# Shaping a minibinder against the Stonin-1 SHD domain

Our starting design is a 70-residue minibinder that lays two helices against the SHD domain of mouse Stonin-1.

Target sequence: GWSFMLRIPEKKNMMSSRQWGPIFLKVLPGGILQMYYEKGLEKPFKEFQLDPHCRLSEPKLENFSMAGKIHTVKVEHVSYSEKRKYHAKTEVVHEPEVEQMLKLGSTEHRDFLEFLTTVEEELIKLPATAKPKN

Starting binder: PSPSEKEEEKRERRRNIIFVIILISITIPELIIYIYRYVVLGDPEAENLVKRDYAFLKYLIKQLAKLLAQ

Predicted structure:
């Protein structure tokens, strides 16, 4: 586990929205991300189950006014929707829809890289993918 | 940095200090309310809110200390 930062998705308090909240982050076998408000707590306040359609965004080093420089990454879920509104063409274009599920970060580059490696390894191990909806 | 850039950095630091103070000022009453709900009213859902706000408050105090030390 690692001391990490979670992007606050708070919608009710605009003053605290778009801020980083400290968390303790674990990645369990089977692709389960557990987030705790502090190390040593028995229950996570949030769990996220990776599925085969999840991916990590391109990592960035971002500068934030209060939090400073943070190595950031998004856990994204990719789904496909089929649009069949075409004139006489036979080819169908599928546009992927990308939803941000989590935005995570760390001030410690080593911990960040360990996290990335661990998640990518778990993504490869996930069971056979469900077929995208056509 | 140029004199104008240095002056802008000072204004940004000052704005950040004020903003963190405001966030602390909001978080403390919220934390008190959630402690009351958990301890006095016995609301088990408030426990996570207490833990959240306490962790966030500690973080904000640390950030304020960093900004004041610059």
């Amino acid at each position: 586990g690692w001391s990490f930062m979670l992007r606050i998705p708070e919608k009710k308090n605009m003053m605290s929205s778009r801020q980083w909240g400290p968390i303790f982050l674990k990645v369990l076998p089977g692709g389960i991300l557990q987030m705790y408000y502090e190390k040593g707590l028995e229950k996570p306040f949030k769990e996220f189950q990776l599925d085969p359609h999840c991916r990590l965004s391109e990592p960035k080093l971002e500068n934030f006014s209060m939090a400073g420089k943070i190595h950031t990454v998004k856990v994204e879920h990719v789904s496909y929707s089929e649009k069949r509104k075409y004139h006489a063409k036979t080819e169908v274009v599928h546009e992927p829809e990308v939803e941000q599920m989590l935005k995570l970060g760390s001030t410690e580059h080593r911990d960040f890289l360990e996290f990335l490696t661990t998640v990518e390894e778990e993504l490869i191990k996930l069971p056979a993918t469900a077929k995208p909806k056509n | 940095p140029s004199p104008s850039e240095k002056e802008e950095e000072k204004r940004e630091r000052r704005r950040n200090i004020i903003f963190v103070i405001i966030l602390i000022s909001i978080t403390i009453p919220e934390l008190i309310i959630y402690i009351y709900r958990y301890v006095v009213l016995g609301d088990p859902e408030a426990e996570n809110l207490v833990k959240r706000d306490y962790a966030f408050l500690k973080y904000l105090i640390k950030q304020l200390a960093k900004l004041l030390a610059q």

On the binder's first helix, Phe19, Val20, Leu23 and Ile26 form a hydrophobic face against target Met15 and Met66. On its second, Lys51 rests against target Tyr37 and Leu41, Lys58 pairs with target Glu38, and Tyr59 covers target Met5 and Pro22.

All structures and binding effects here are computed, not measured. Each variant is built on the baseline, the best design so far, and every swap is in the binder.

## 1. Phe19Glu + Leu23Asn + Lys51His

How does this variant stack up against the starting design?

Result: Far ahead in predicted binding, and it becomes the baseline. Positions 19 and 23 both leave target Met15. Glu19 hydrogen-bonds to target Ser65 and joins binder Asn23 against target Met66. His51 keeps the lysine's packing and adds a hydrogen bond to target Glu38. These new bonds may help, but we cannot credit any single swap.

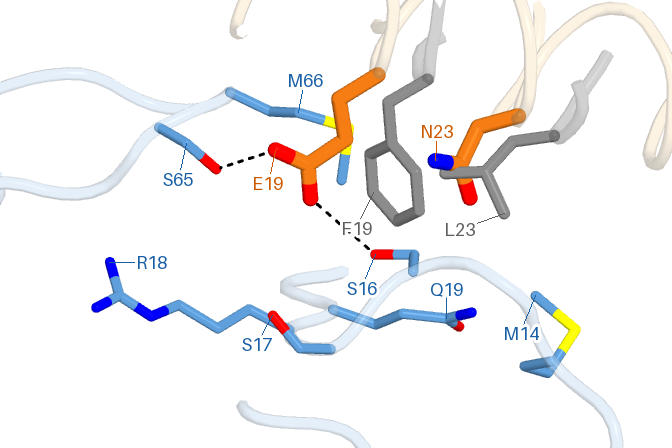
Phe19Glu + Leu23Asn near target Ser65 and Met66, with old side chains gray, new ones orange and target residues blue. Here and below, any dashes link polar atoms that lie close in one sampled model; a bond that most other predictions lack is treated as absent in the text.

## 2. Asn16Ala + Ile26Gln

Which way does this first-helix pair shift affinity?

Result: Predicted affinity rises, and both swaps carry forward. Ala16 gives up a hydrogen bond to the backbone of target Ser65. Gln26 bonds to the backbone of target Met15, where isoleucine had no lasting contact. Binder Glu30 and Asp53 also gain salt bridges to target Arg18, which may contribute.

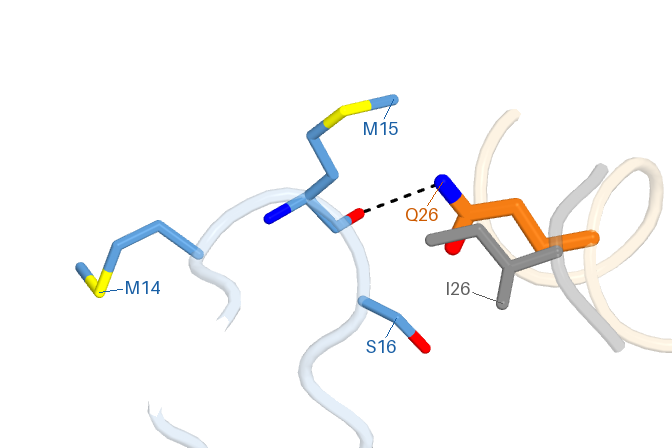
Ile26Gln beside target Met14, Met15 and Ser16.

## 3. Asn48Tyr + Arg52Trp + Phe56Ser

How do these second-helix swaps affect the binder?

Result: It is predicted to fall far below the baseline. Binder Asn48 and Arg52 had leaned on target Tyr37, and binder Phe56 on target Arg18. The variant cannot be placed reliably, so crowding by the new rings is only a guess.

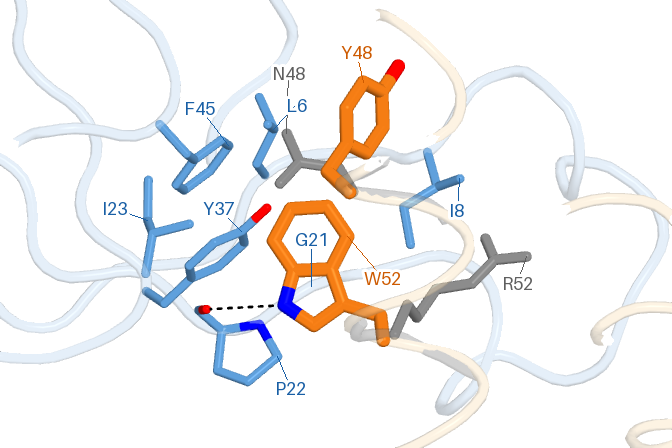
Arg52Trp + Asn48Tyr near target Tyr37 and Phe45, with the old binder overlaid on the new pose.

## 4. Tyr54His + Ala55Trp + Phe56Gln

Would this combination mature affinity?

Result: No, modelled affinity erodes sharply. Replacing a small alanine, Trp55 spreads across target Ile8, Pro22 and Tyr37. Position 54 leaves target Glu38, and position 56 moves from target Arg18 to Gln19. The binder shifts, and its His51 loses target Glu38 and Leu41. The new contacts may come at the expense of better ones.

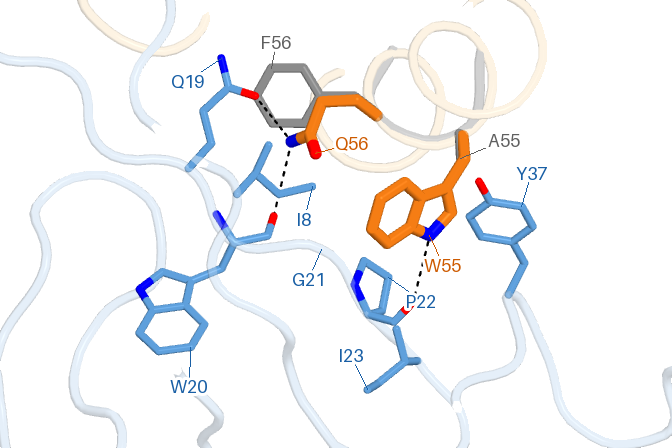
Ala55Trp + Phe56Gln near target Gln19 and Pro22, with the old binder overlaid on the new pose.

## 5. His51Lys

Does restoring lysine lose or gain affinity?

Result: It loses a little predicted affinity. Lysine still lies against target Tyr37 and Leu41 but lacks histidine's hydrogen bond to target Glu38. This isolated swap suggests that the bond is worth a modest amount.

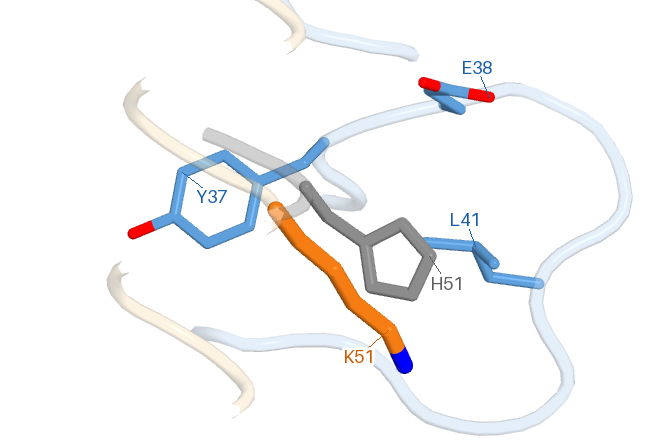
His51Lys beside target Tyr37, Glu38 and Leu41.

## 6. Glu19Phe + Asn23Leu + His51Met

Where does this variant stand against the baseline?

Result: Far behind in computed binding. Phe19 and Leu23 return to target Met15, while Met51 preserves histidine's packing. None can replace the side-chain hydrogen bonds to target Gln19, Ser65 and Glu38, and the salt bridges to target Arg18 vanish too. Hydrophobic contact apparently fails to compensate.

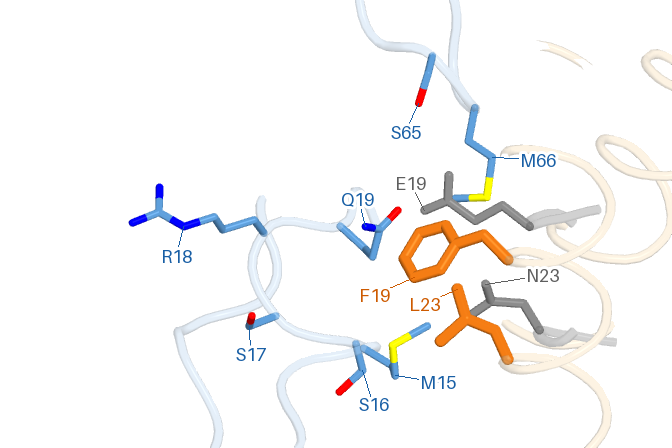
Asn23Leu + Glu19Phe near target Met15, Ser16 and Gln19.

## 7. Glu19Trp + His51Tyr

In which direction do these aromatics move affinity?

Result: Steeply downward, by prediction. Binder Glu19 had bonded to target Gln19 and Ser65, and binder His51 to target Glu38. Disturbing both sites may be too much, but no dependable arrangement emerges to show why.

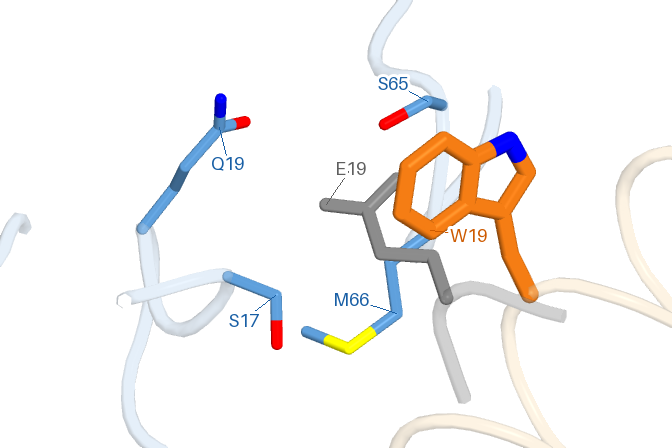
Glu19Trp near target Gln19, Ser65 and Met66.

## 8. His51Asn + Ala55Gln

How does the binder perform with these two amides?

Result: It is expected to match the baseline, which we keep. Asn51 holds target Tyr37 but loses target Leu41 and Glu38. Gln55 reaches farther than alanine and hydrogen-bonds to that same glutamate, perhaps offsetting the loss from one helical turn away.

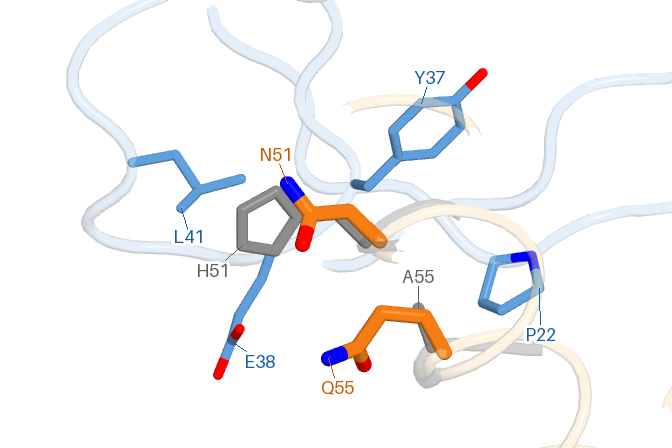
His51Asn + Ala55Gln beside target Tyr37, Glu38 and Leu41.

## 9. Asn23Leu + Asn48Ala + Phe56Asn

Is this an affinity-maturing change?

Result: No, predicted affinity drops heavily. Leu23 adds packing against target Ser16 and Gln19, but Ala48 only grazes target Tyr37 and position 56 leaves target Arg18. Binder Glu19 also loses its bond to target Ser65, so the cost may be spread across both helices.

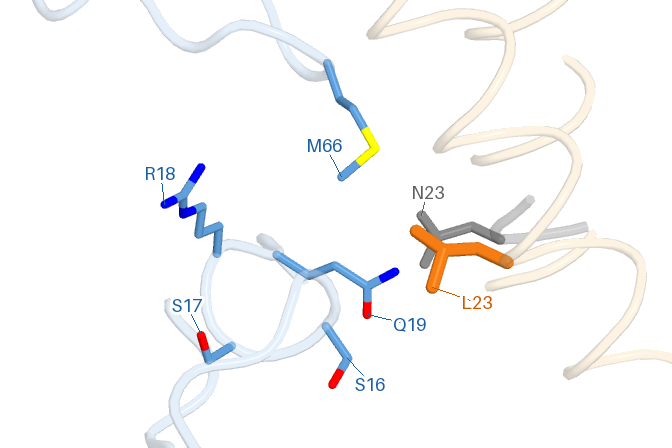
Asn23Leu near target Ser16, Gln19 and Met66.

## 10. Val20Arg + Asn23Val + His51Leu

Can you tell me whether this variant gains or loses affinity?

Result: A large loss is predicted. Arg20 adds a hydrogen bond to the backbone of target Met66, and Val23 stays against that residue. However, binder Glu19 loses target Ser65 and Met66, and Leu51 retains only target Tyr37. The new bond seems a poor trade.

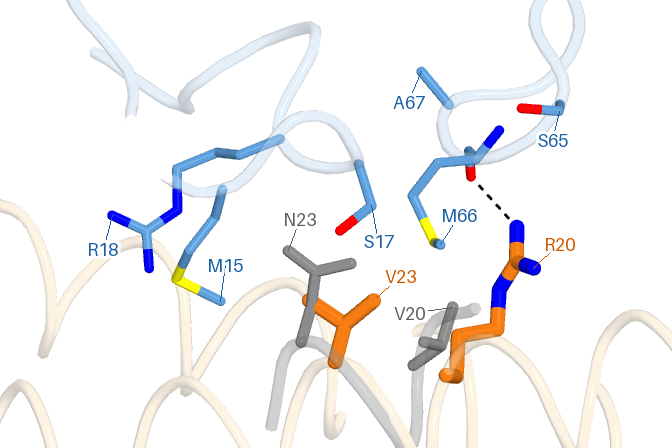
Asn23Val + Val20Arg near target Ser65, Met66 and Ala67.

## 11. Phe56Asp

How does an acid here compare with the baseline's ring?

Result: Roughly level in predicted binding, so phenylalanine stays. Asp56 keeps contact with target Arg18 and forms a salt bridge to it, while binder Glu30 and Asp53 lose theirs. The arginine seems simply to change partners.

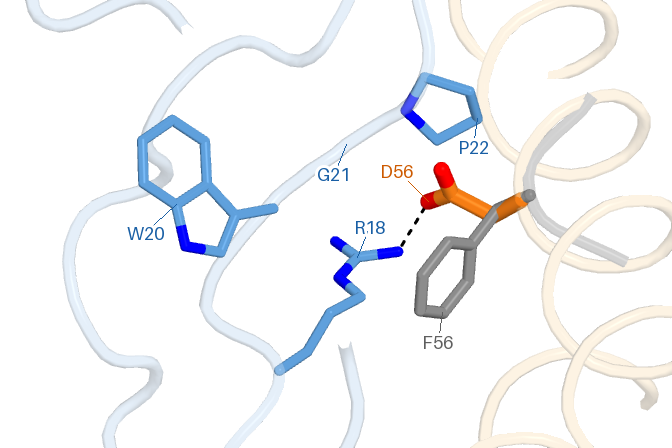
Phe56Asp beside target Arg18 and Trp20.

## 12. Gln26Ser + His51Phe + Arg52Trp

Which way would you expect affinity to go?

Result: Far downward in the model. The replaced residues had engaged target Met15, Tyr37, Glu38 and Leu41, and the variant finds no trustworthy placement to explain the drop. It shares Arg52Trp with variant 3, which casts suspicion on that swap without isolating it.

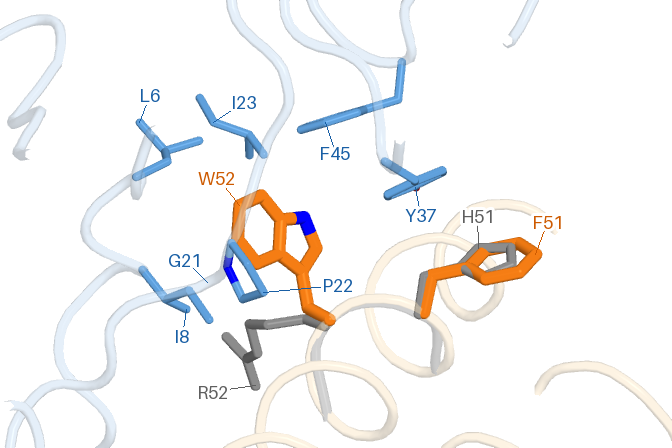
Arg52Trp + His51Phe near target Tyr37 and Phe45, with the old binder overlaid on the new pose.

## 13. Gln26Trp + Tyr59Trp

What does a tryptophan on each helix do to performance?

Result: Predicted binding is about the same, and neither swap is kept. Position 26 trades its hydrogen bond to target Met15 for packing. Trp59 keeps target Met5 and Pro22 and also reaches target Met66 and Ala67. Lost salt bridges to target Arg18 may cancel the added contact.

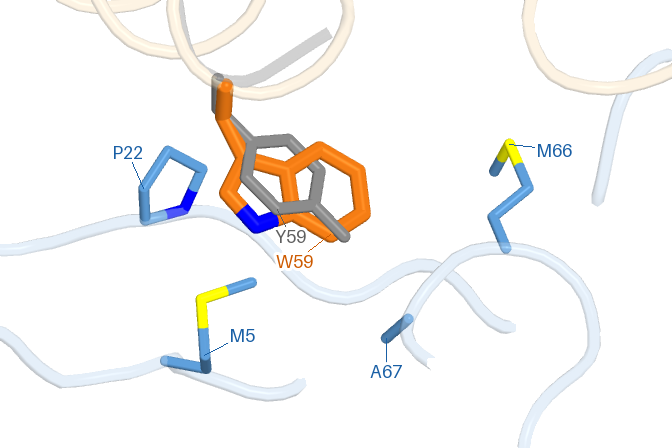
Tyr59Trp among target Met5, Pro22, Met66 and Ala67.

## 14. Gln26Thr + His51Met + Tyr54Lys

Would these swaps count as affinity maturation?

Result: No, computed affinity slips slightly. Thr26 and Met51 forfeit hydrogen bonds to target Met15 and Glu38, respectively. Lys54 replaces tyrosine's packing against target Glu38 with a salt bridge, but binder Lys58 loses its own, so the net benefit is probably small.

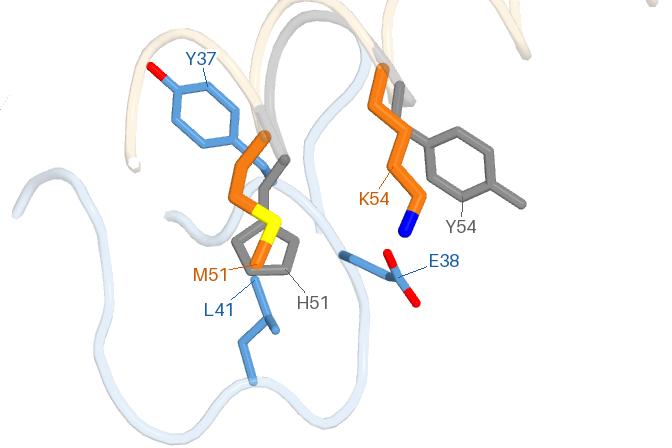
His51Met + Tyr54Lys beside target Tyr37, Glu38 and Leu41.

## 15. Gln26Asn

Does shortening this amide lose or gain affinity?

Result: It gains slightly in the prediction and becomes the baseline. Asn26 drops glutamine's hydrogen bond to the backbone of target Met15 and finds no lasting partner. The contacts do not explain the improvement.

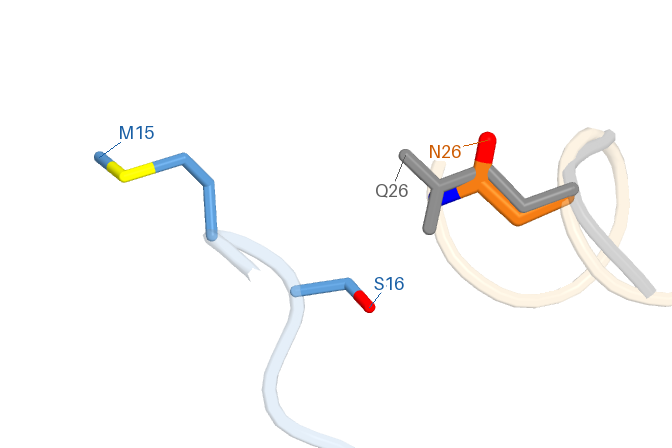
Gln26Asn near target Met15 and Ser16.

## 16. Val20Asn

How does this variant measure up to the baseline?

Result: Far behind in predicted binding. Both side chains touch target Met66, but a polar amide is probably a poor partner for greasy methionine. Next door, binder Glu19 also loses its hold on target Ser65 and Met66.

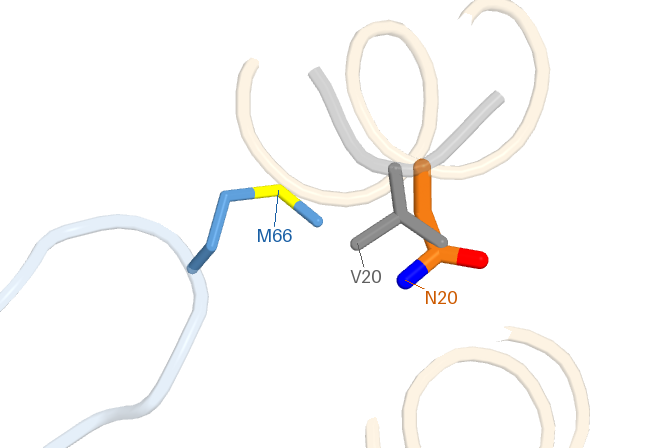
Val20Asn against target Met66.

## 17. Glu19Ile + Val20Ala + Phe56Leu

Where do these aliphatic swaps send affinity?

Result: Neither up nor down appreciably, by prediction, and the baseline stands. Ile19 exchanges glutamate's hydrogen bonds for packing against target Met15, which binder Ile18 and Ile22 now touch too. Ala20 keeps target Met66, and Leu56 keeps target Arg18. In this combination, packing apparently can replace the polar bonds.

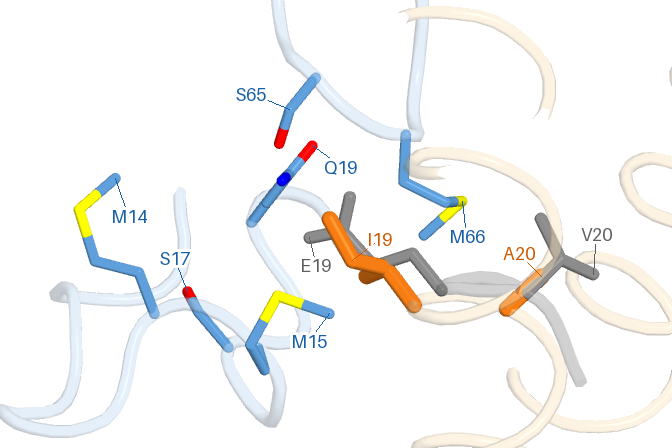
Glu19Ile + Val20Ala near target Met15, Ser65 and Met66.

## What the target wants

The best design is variant 15, carrying Asn16Ala + Phe19Glu + Leu23Asn + Ile26Asn + Lys51His. It is predicted to bind far better than the start, with moderate confidence in its modelled interface.

Final binder: PSPSEKEEEKRERRRAIIEVIINISNTIPELIIYIYRYVVLGDPEAENLVHRDYAFLKYLIKQLAKLLAQ

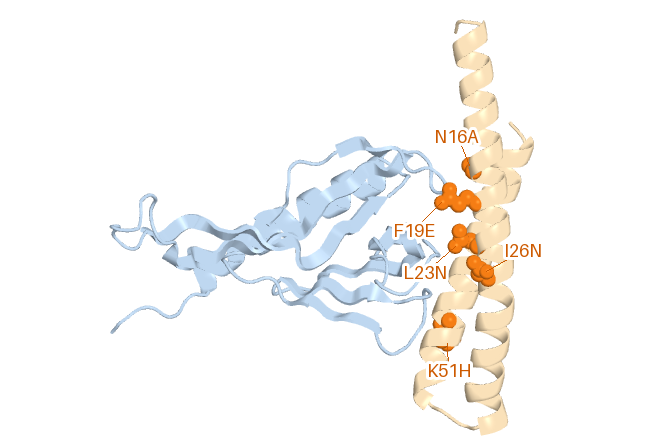
The final complex, with the target pale blue, the binder pale orange and side chains changed from the start as orange spheres.

On the binder's first helix, the predictions favor a small nonpolar residue at 20 against target Met66, and asparagine at 23, although its replacements always come with other swaps. Glutamate at 19 suits target Gln19 and Ser65, while isoleucine serves in one combination. Position 26 needs no direct contact.

On the second helix, they favor histidine at 51, which both packs against target Tyr37 and Leu41 and bonds to target Glu38. An aromatic at 59 covers target Met5 and Pro22. Binder Glu30 and Asp53 pair with target Arg18, and binder Lys58 with target Glu38; further charges aimed at those partners tend to displace existing bridges.

The predictions argue against polar residues at binder position 20 and, less certainly because the swaps come in groups, against hydrophobic residues at 23 and bulky aromatics at 19, 51, 52 and 55.